Engineer: The target is a glutaredoxin domain-containing protein from Actinomycetota: MARDVVLYVEQPGSMEGTQTEEFLREMGVNFTIRNIADGDEKAVAELERLEASTTPVTVAGDEVIVGFDRERLEKLAKS

The starting antibody Fv, numbered sequentially along each chain, is: VH: EVQLVESGGGLVQPGGSLRLSCAASGFTFRLRAMVWVRQAPGKGLEWVAFITGLSGSTYYADTMKGRFTISRDNSKNTLYLQMNSLRAEDTAVYYCTRPGSGGKHLDVWGQGTLVTVSS VL: DIQMTQSPSSLSASVGDRVTITCSASSSVDYVYWYQQKPGKSPKPWIYRTSNLASGVPSRFSGSGSGTDFTLTISSLQPEDFATYYCQHTEVGPMTFGQGTKVEIK

Modelled complex:
Amino acid sequence: MARDVVLYVEQPGSMEGTQTEEFLREMGVNFTIRNIADGDEKAVAELERLEASTTPVTVAGDEVIVGFDRERLEKLAKS
Amino acid sequence: EVQLVESGGGLVQPGGSLRLSCAASGFTFRLRAMVWVRQAPGKGLEWVAFITGLSGSTYYADTMKGRFTISRDNSKNTLYLQMNSLRAEDTAVYYCTRPGSGGKHLDVWGQGTLVTVSS
Amino acid sequence: DIQMTQSPSSLSASVGDRVTITCSASSSVDYVYWYQQKPGKSPKPWIYRTSNLASGVPSRFSGSGSGTDFTLTISSLQPEDFATYYCQHTEVGPMTFGQGTKVEIK
């Protein structure tokens, strides 16, 4: 039962967004990327509901990981 | 109602500086990327600068690089363009714009503010 | 960077004429966006993603194309259609506009 993992970013030009994406791929996580800099209305609405103050944000079920948090992202990848 | 209102345009001498403002309303400003576009009198549209919403990453057209600074204050729902070392060729109407759904096409435009650089 | 070149730069046409404006990209793009601008006014979104009319755009307008070559067509020109039309790509790096096509009364 794999959880749906969504990575919210603001690209191009976010180093943390790039680091998080590369790390999740390296760890073999299946995820969807959504870029709010492109005016993705669904992603904007989701980040608004989460009251996000920065990007990147990784969402997996009820877990929300803000920024490039290597420890939490590793834990996510092993579950 | 989504609105963008520019201000701060005016007459300035070459080498001078000017700061443009854009007041945003009717949408969650902090989550949306913003763009400045300019148009010289009788000429076409030219992209100037882009800034992301939350992360504040910035990009500039090559011709403005080093002279213009885009910034935002999300607590005031305001976009800025600081213009330094102004030249006659910077004379234009400056538009505040917002990228639309599904791309960086510009779905909301302000009325524009005129900057005239005259020696 | 991808350059967008519009042709013609201007044209004169009569009410009722069929008008075609072209937009050529220096390399392949997925979509083109069109804007209409009347003198003294801000540009308006006109056609999204090559062929989709923006809200309120009359059905006499159409867009088509792929790869490097795109068109905006007005099947029967009306008085309110006299304006300047701009194409745009948003695919790679900064957005880039064509230089515009001015449609004037003959």
């Amino acid at each position: 039962m794999a959880r749906d993992v969504v990575l919210y970013v603001e690209q191009p030009g976010s180093m943390e967004g790039t680091q998080t994406e590369e790390f999740l791929r390296e760890m073999g996580v299946n995820f969807t990327i959504r870029n709010i800099a492109d005016g993705d209305e669904k992603a904007v609405a989701e980040l608004e509901r989460l009251e996000a103050s920065t990007t990147p944000v990784t969402v997996a079920g009820d877990e929300v990981i803000v920024g490039f948090d290597r420890e939490r992202l590793e834990k996510l990848a092993k579950s | 109602e989504v609105q963008l209102v520019e201000s701060g345009g005016g007459l300035v001498q070459p080498g001078g500086s000017l700061r443009l403002s854009c007041a945003a309303s009717g949408f969650t400003f902090r989550l949306r990327a913003m763009v400045w576009v300019r148009q010289a009198p009788g000429k076409g549209l030219e992209w100037v600068a882009f800034i992301t919403g939350l992360s504040g990453s910035t990009y500039y057209a090559d011709t403005m690089k080093g002279r213009f600074t885009i910034s935002r204050d999300n607590s005031k729902n305001t976009l800025y363009l600081q213009m330094n070392s102004l030249r006659a060729e910077d004379t234009a109407v400056y538009y505040c714009t917002r990228p639309g759904s599904g791309g960086k096409h510009l779905d909301v435009w302000g009325q524009g503010t005129l900057v005239t650089v005259s020696s | 960077d991808i350059q967008m070149t519009q042709s013609p730069s201007s044209l004169s046409a009569s009410v009722g004429d069929r008008v075609t404006i072209t937009c050529s990209a220096s390399s392949s793009v997925d979509y083109v966006y069109w804007y209409q601008q009347k003198p003294g006014k801000s540009p308006k979104p006109w056609i999204y993603r090559t062929s989709n009319l923006a809200s309120g755009v009359p059905s006499r307008f159409s867009g088509s194309g792929s790869g490097t070559d795109f068109t905006l067509t007005i099947s029967s020109l009306q008085p309110e259609d006299f304006a300047t039309y701009y194409c745009q790509h948003t695919e790679v790096g900064p957005m880039t506009f064509g230089q515009g096509t001015k449609v004037e009364i003959k």

What does the site look like?

Analyst: It is an acidic patch of helices and loops. The first VH loop meets target Glu41, Val44, Leu47 and Glu48, the second surrounds Glu10, and the third hydrogen-bonds to the backbone of Asp38. All structures and binding effects here are computed and would need experimental confirmation.

Engineer: Is this binder improved by VL Val92 to Gly?

Analyst: The prediction says so, and this variant becomes the reference, the design that replacements are made on and compared with. Neither residue keeps contact with the target, but VH Gly102 and Lys104 gain backbone hydrogen bonds to target Gly39 and Asp38. Removing the side chain may let that VH loop settle.

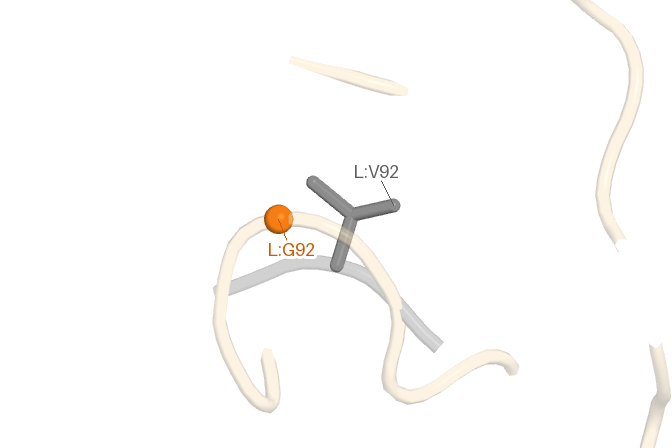
VL Val92 to Gly, old side chain gray and new orange, with target residues, otherwise blue, too distant to draw. The close-ups each come from a single predicted structure, whose polar contacts are dashed; the description keeps to bonds found in a majority of the models.

Engineer: Is VH Ala33 to Trp harmful or helpful?

Analyst: Very harmful, by prediction. Alanine rests against target Ala37, while the tryptophan variant has no reliable pose. The large ring probably lacks room.

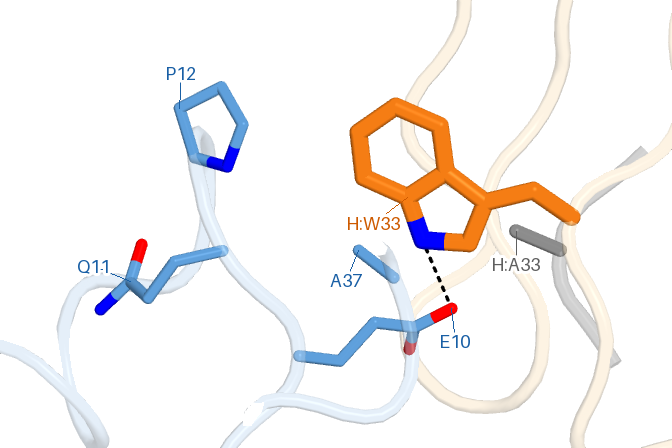
VH Ala33 to Trp, with target Glu10, Gln11, Pro12 and Ala37.

Engineer: Does the VL Pro94 to Gly variant bind less well than the reference?

Analyst: No, it is predicted to bind better, and becomes the reference. Neither residue steadily touches the target, so contacts don't explain the gain.

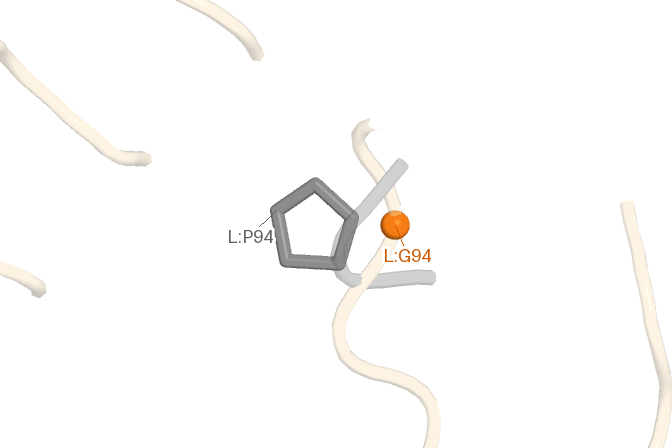
VL Pro94 to Gly, with no target residue close enough to draw.

Engineer: Where does VL Tyr31 to Asp land relative to the reference?

Analyst: Far below it, as modelled. The tyrosine has no lasting target contact, yet with aspartate the antibody's placement becomes uncertain. The contacts offer no reason.

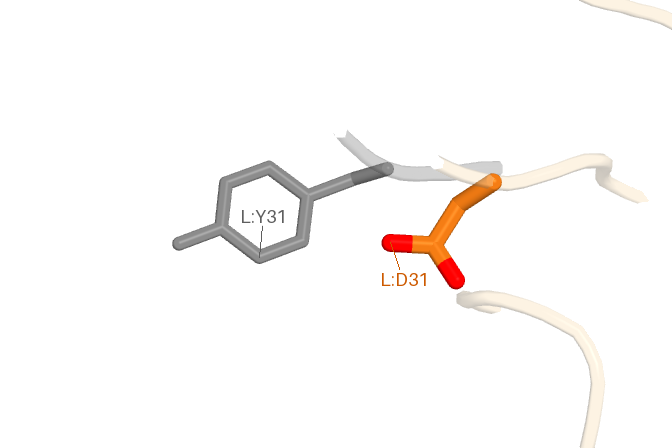
VL Tyr31 to Asp, with no target residue within drawing range.

Engineer: Is the VL Gly93 to Ala variant predicted to bind more strongly?

Analyst: No, it appears comparable, so glycine stays. Alanine packs against target Pro12, which glycine only grazes, but VH Tyr59 loses its hydrogen bond to the target's Gly13 backbone. The two effects may cancel.

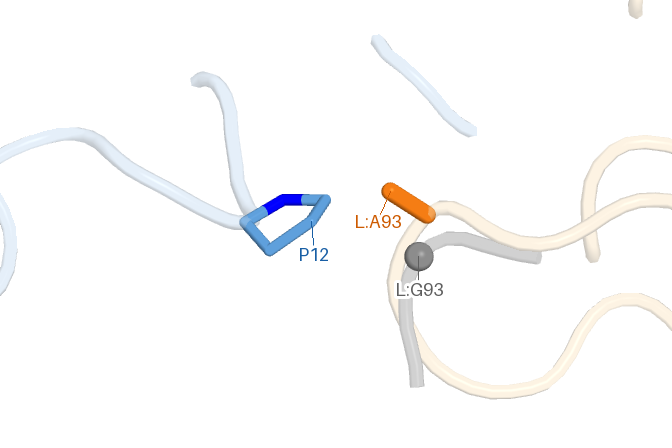
VL Gly93 to Ala, with target Pro12.

Engineer: Does VH Leu54 to Tyr improve the binder?

Analyst: It appears not; predicted binding worsens sharply. Leucine lies against target Glu10, Ser53 and Thr54. Tyrosine reaches Ile36, Val44 and Leu47 and hydrogen-bonds to the Ala52 backbone, but the pose shifts. Despite new contacts in the first VH loop, VH Thr28 and Arg30 lose their hydrogen bonds to target Glu48 and Ala52. The ring seems to fit only by displacing the antibody.

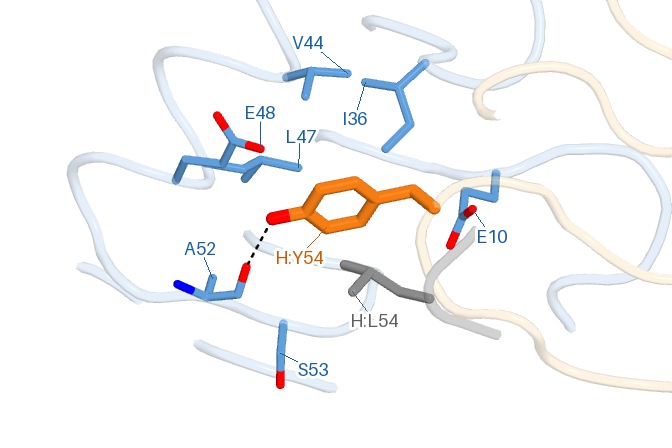
VH Leu54 to Tyr, with target Glu10, Ile36, Val44, Leu47 and Ala52.

Engineer: Is VH Arg30 to Trp together with VH Lys104 to Phe harmful or helpful?

Analyst: Predicted to be very harmful. Tryptophan only brushes target Ala52, whose backbone arginine hydrogen-bonds. Phenylalanine packs against target Ala37 and Asp38 and keeps the backbone bond, but forfeits lysine's salt bridge to Asp38. Losing two positive charges probably suits this acidic site poorly, though their effects cannot be separated.

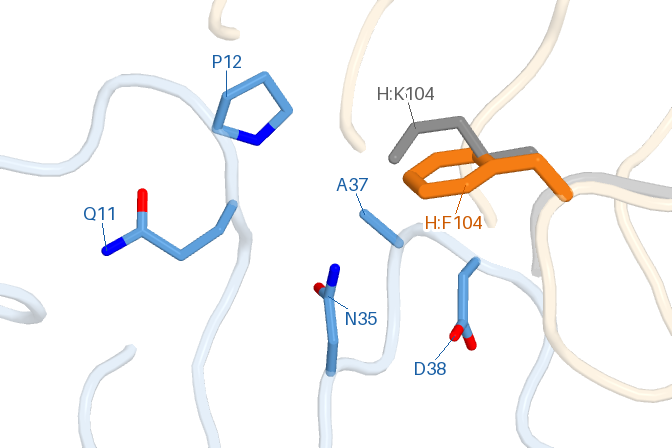
VH Lys104 to Phe, with target Gln11, Pro12, Asn35, Ala37 and Asp38.

Engineer: Does the VH Pro99 to Tyr variant bind less well than the reference?

Analyst: Yes, far less well in the prediction. Proline skims target Ala37, Asp38 and Gly39. Tyrosine adds packing and a hydrogen bond to Asp38, but VH Ser101 and Gly102 lose backbone bonds to target Gly39 and Asp38. Its bulk may lever the loop away.

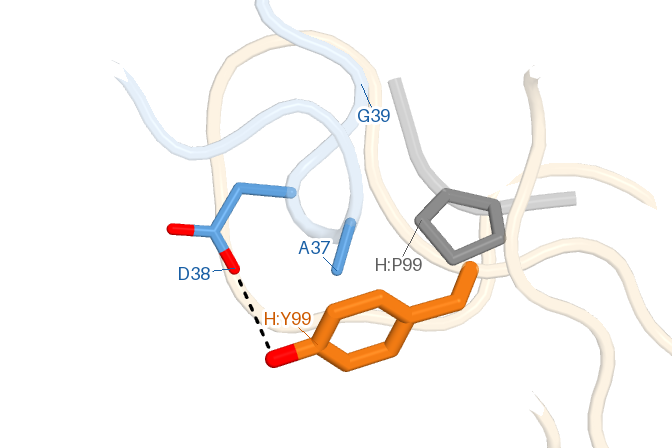
VH Pro99 to Tyr, with target Ala37, Asp38 and Gly39.

Engineer: Where does VH Ser101 to Arg land?

Analyst: Far below the reference in computed binding. Serine pairs its backbone with that of target Gly39; with arginine, no dependable pose emerges. Positive charge looks attractive here, but the long side chain may not fit.

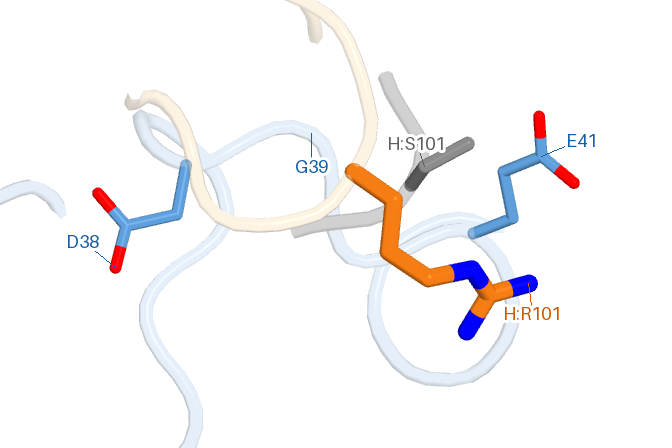
VH Ser101 to Arg, with target Asp38, Gly39 and Glu41.

Engineer: Is VH Gly53 to Ala plus VH Gly100 to Asn predicted to strengthen binding?

Analyst: No, it is expected to be much weaker. Alanine keeps the backbone bond to target Glu10, while asparagine loses glycine's light contact with Asp38, Gly39 and Glu41. The antibody shifts, and VH Arg32 loses its salt bridge to target Glu41. Either replacement could be responsible.

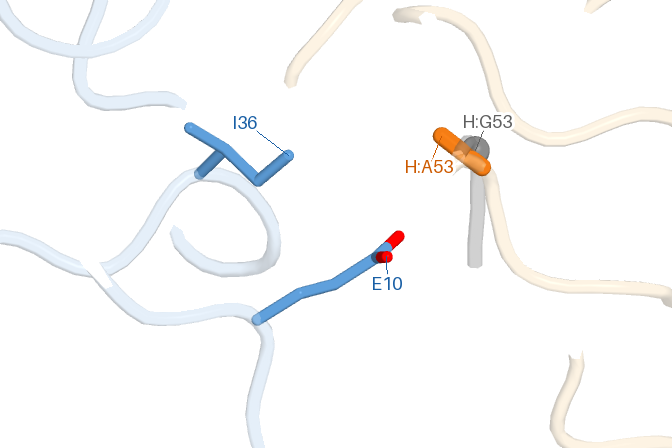
VH Gly53 to Ala, with target Glu10 and Ile36.

Engineer: Is the binder improved by VH Leu54 to Phe?

Analyst: It appears not; modelled binding is far worse. Phenylalanine keeps leucine's contacts and reaches target Ile36, Val44 and Leu47, but the pose moves and VH Thr28 and Arg30 again lose their hydrogen bonds. That points to the ring, rather than tyrosine's hydroxyl, as the problem.

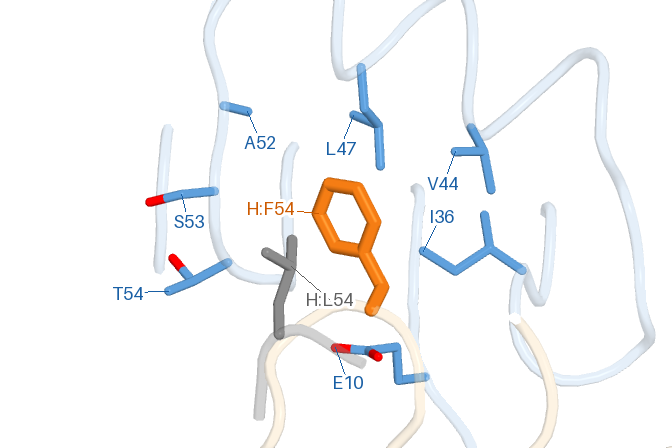
VH Leu54 to Phe, with target Glu10, Ile36, Val44, Leu47 and Ser53.

Engineer: Does VH Arg30 to Ser with VH Arg32 to Leu harm or help?

Analyst: It is predicted to harm greatly, leaving no trustworthy pose. The arginines supply the hydrogen bond to target Ala52 and the salt bridge to Glu41. Serine is probably too short for the former, and leucine cannot form the latter.

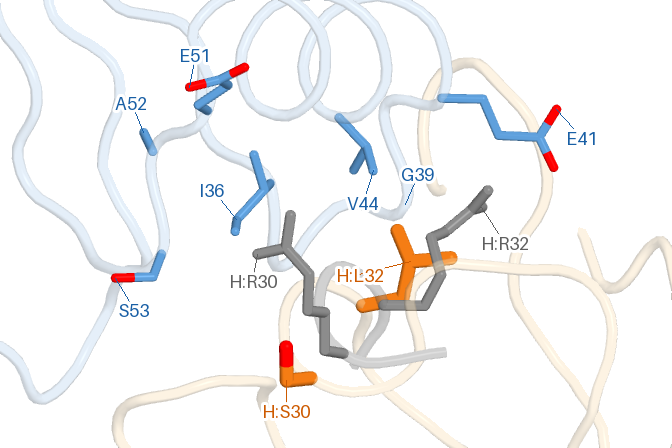
VH Arg30 to Ser and Arg32 to Leu, with target Glu41, Val44, Glu51 and Ala52.

Engineer: Does the VH Gly100 to Gln variant bind less well?

Analyst: Yes, predicted binding falls steeply. Glutamine turns a glancing contact with target Glu41 into packing and a hydrogen bond, but VH Gly102 and Lys104 lose backbone bonds to target Gly39 and Asp38. The loop's shape may depend on glycine here.

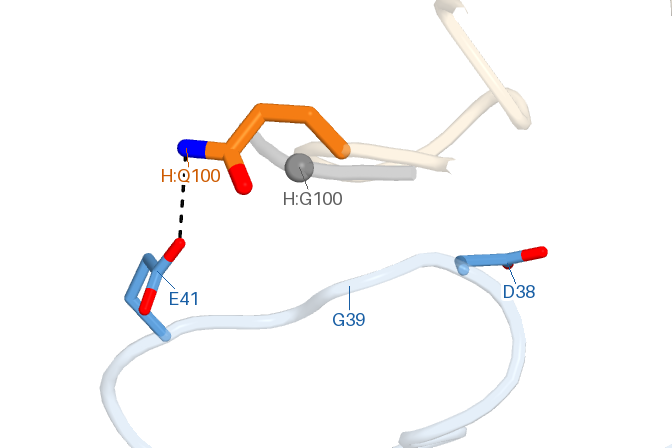
VH Gly100 to Gln, with target Asp38, Gly39 and Glu41.

Engineer: Where does VH Arg30 to Ile stand against the reference?

Analyst: Far below it in the prediction, with no settled pose. Isoleucine's side chain cannot replace arginine's hydrogen bond to the target's Ala52 backbone, suggesting that a long donor matters here.

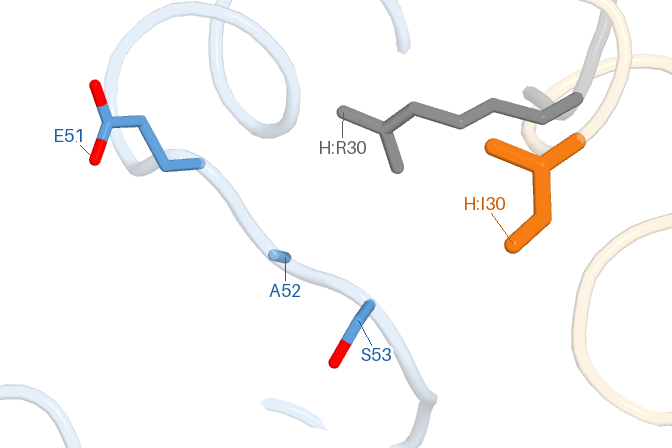
VH Arg30 to Ile, with target Glu51, Ala52 and Ser53.

Engineer: Is the variant with VH Gly53 to Ala and VH Gly100 to Ala predicted to bind more strongly?

Analyst: No, far more weakly, and its modelled placement is uncertain. In the reference, VH Gly53 bonds to target Glu10 and VH Gly100 sits by target Asp38. Even a methyl group may crowd one of these loops, but which is unclear.

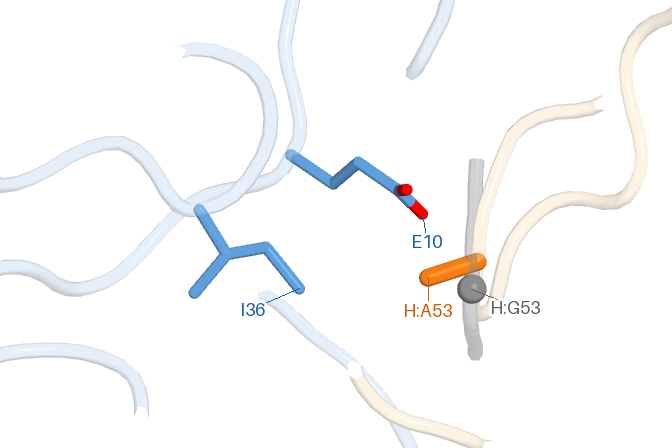
VH Gly53 to Ala, with target Glu10 and Ile36.

Engineer: Does VH Thr28 to Leu improve the binder?

Analyst: It appears not; computed binding drops heavily, with no clear pose. Threonine hydrogen-bonds to target Glu48, and leucine's side chain offers that carboxylate no donor, a likely cause.

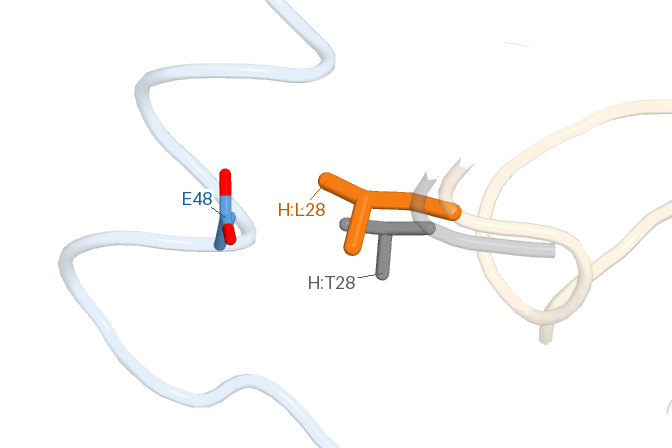
VH Thr28 to Leu, with target Glu48.

Engineer: Is VH Pro99 to Val with VL Tyr31 to Asp harmful or helpful?

Analyst: Helpful, by prediction, and both enter the reference. Valine packs against target Asp38, which proline only skims, while VL Asp31, like the tyrosine, has no steady target contact. VH Leu54 loses packing against target Glu10, and VH Tyr59 its bond to Gly13. Since the aspartate alone fares far worse, valine appears to change the balance, perhaps by filling space without tyrosine's bulk. No variant has valine alone, so the two may depend on each other.

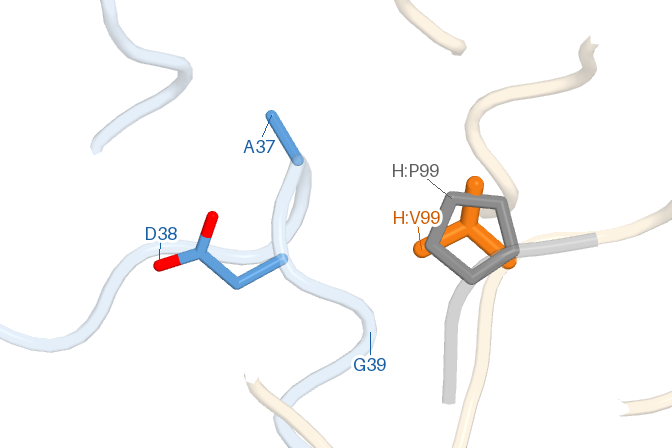
VH Pro99 to Val, with target Ala37, Asp38 and Gly39.

Engineer: Which design is best overall?

Analyst: That last variant, predicted to bind far better than the start, with a confidently modelled interface. It carries VH Pro99 to Val and VL Tyr31 to Asp, Val92 to Gly and Pro94 to Gly: VH: EVQLVESGGGLVQPGGSLRLSCAASGFTFRLRAMVWVRQAPGKGLEWVAFITGLSGSTYYADTMKGRFTISRDNSKNTLYLQMNSLRAEDTAVYYCTRVGSGGKHLDVWGQGTLVTVSS VL: DIQMTQSPSSLSASVGDRVTITCSASSSVDDVYWYQQKPGKSPKPWIYRTSNLASGVPSRFSGSGSGTDFTLTISSLQPEDFATYYCQHTEGGGMTFGQGTKVEIK

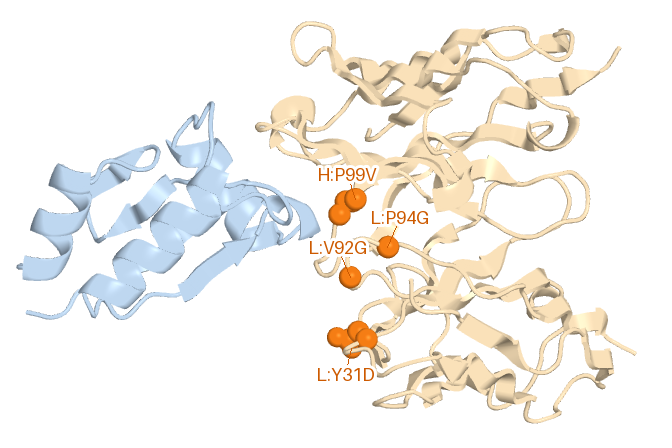
The final complex, target pale blue and binder pale orange, with side chains that differ from the start as orange spheres.

Engineer: What does this target want from a binder?

Analyst: The predictions favor an interface carried by VH. Its first loop needs donors and positive charge: Thr28 for target Glu48, Arg30 for the Ala52 backbone and Arg32 for Glu41. Nonpolar VH Leu31 covers target Val44 and Leu47, and small VH Ala33 meets Ala37. VH Gly53, Leu54 and Ser55 hydrogen-bond to target Glu10, while VH Tyr59 rests on Pro12. VH residues 101 to 104 hold target Asp38 and Gly39 through their backbone, supported by compact Val99, Gly100 and the charge of Lys104. In VL, glycines at 92 and 94 are favored, apparently indirectly.

The predictions disfavor removing the first loop's donors, aromatic rings at VH 33, 54 and 99, and long side chains at VH 100 and 101. Extra contacts seem a poor trade when they disturb the existing hydrogen bonds.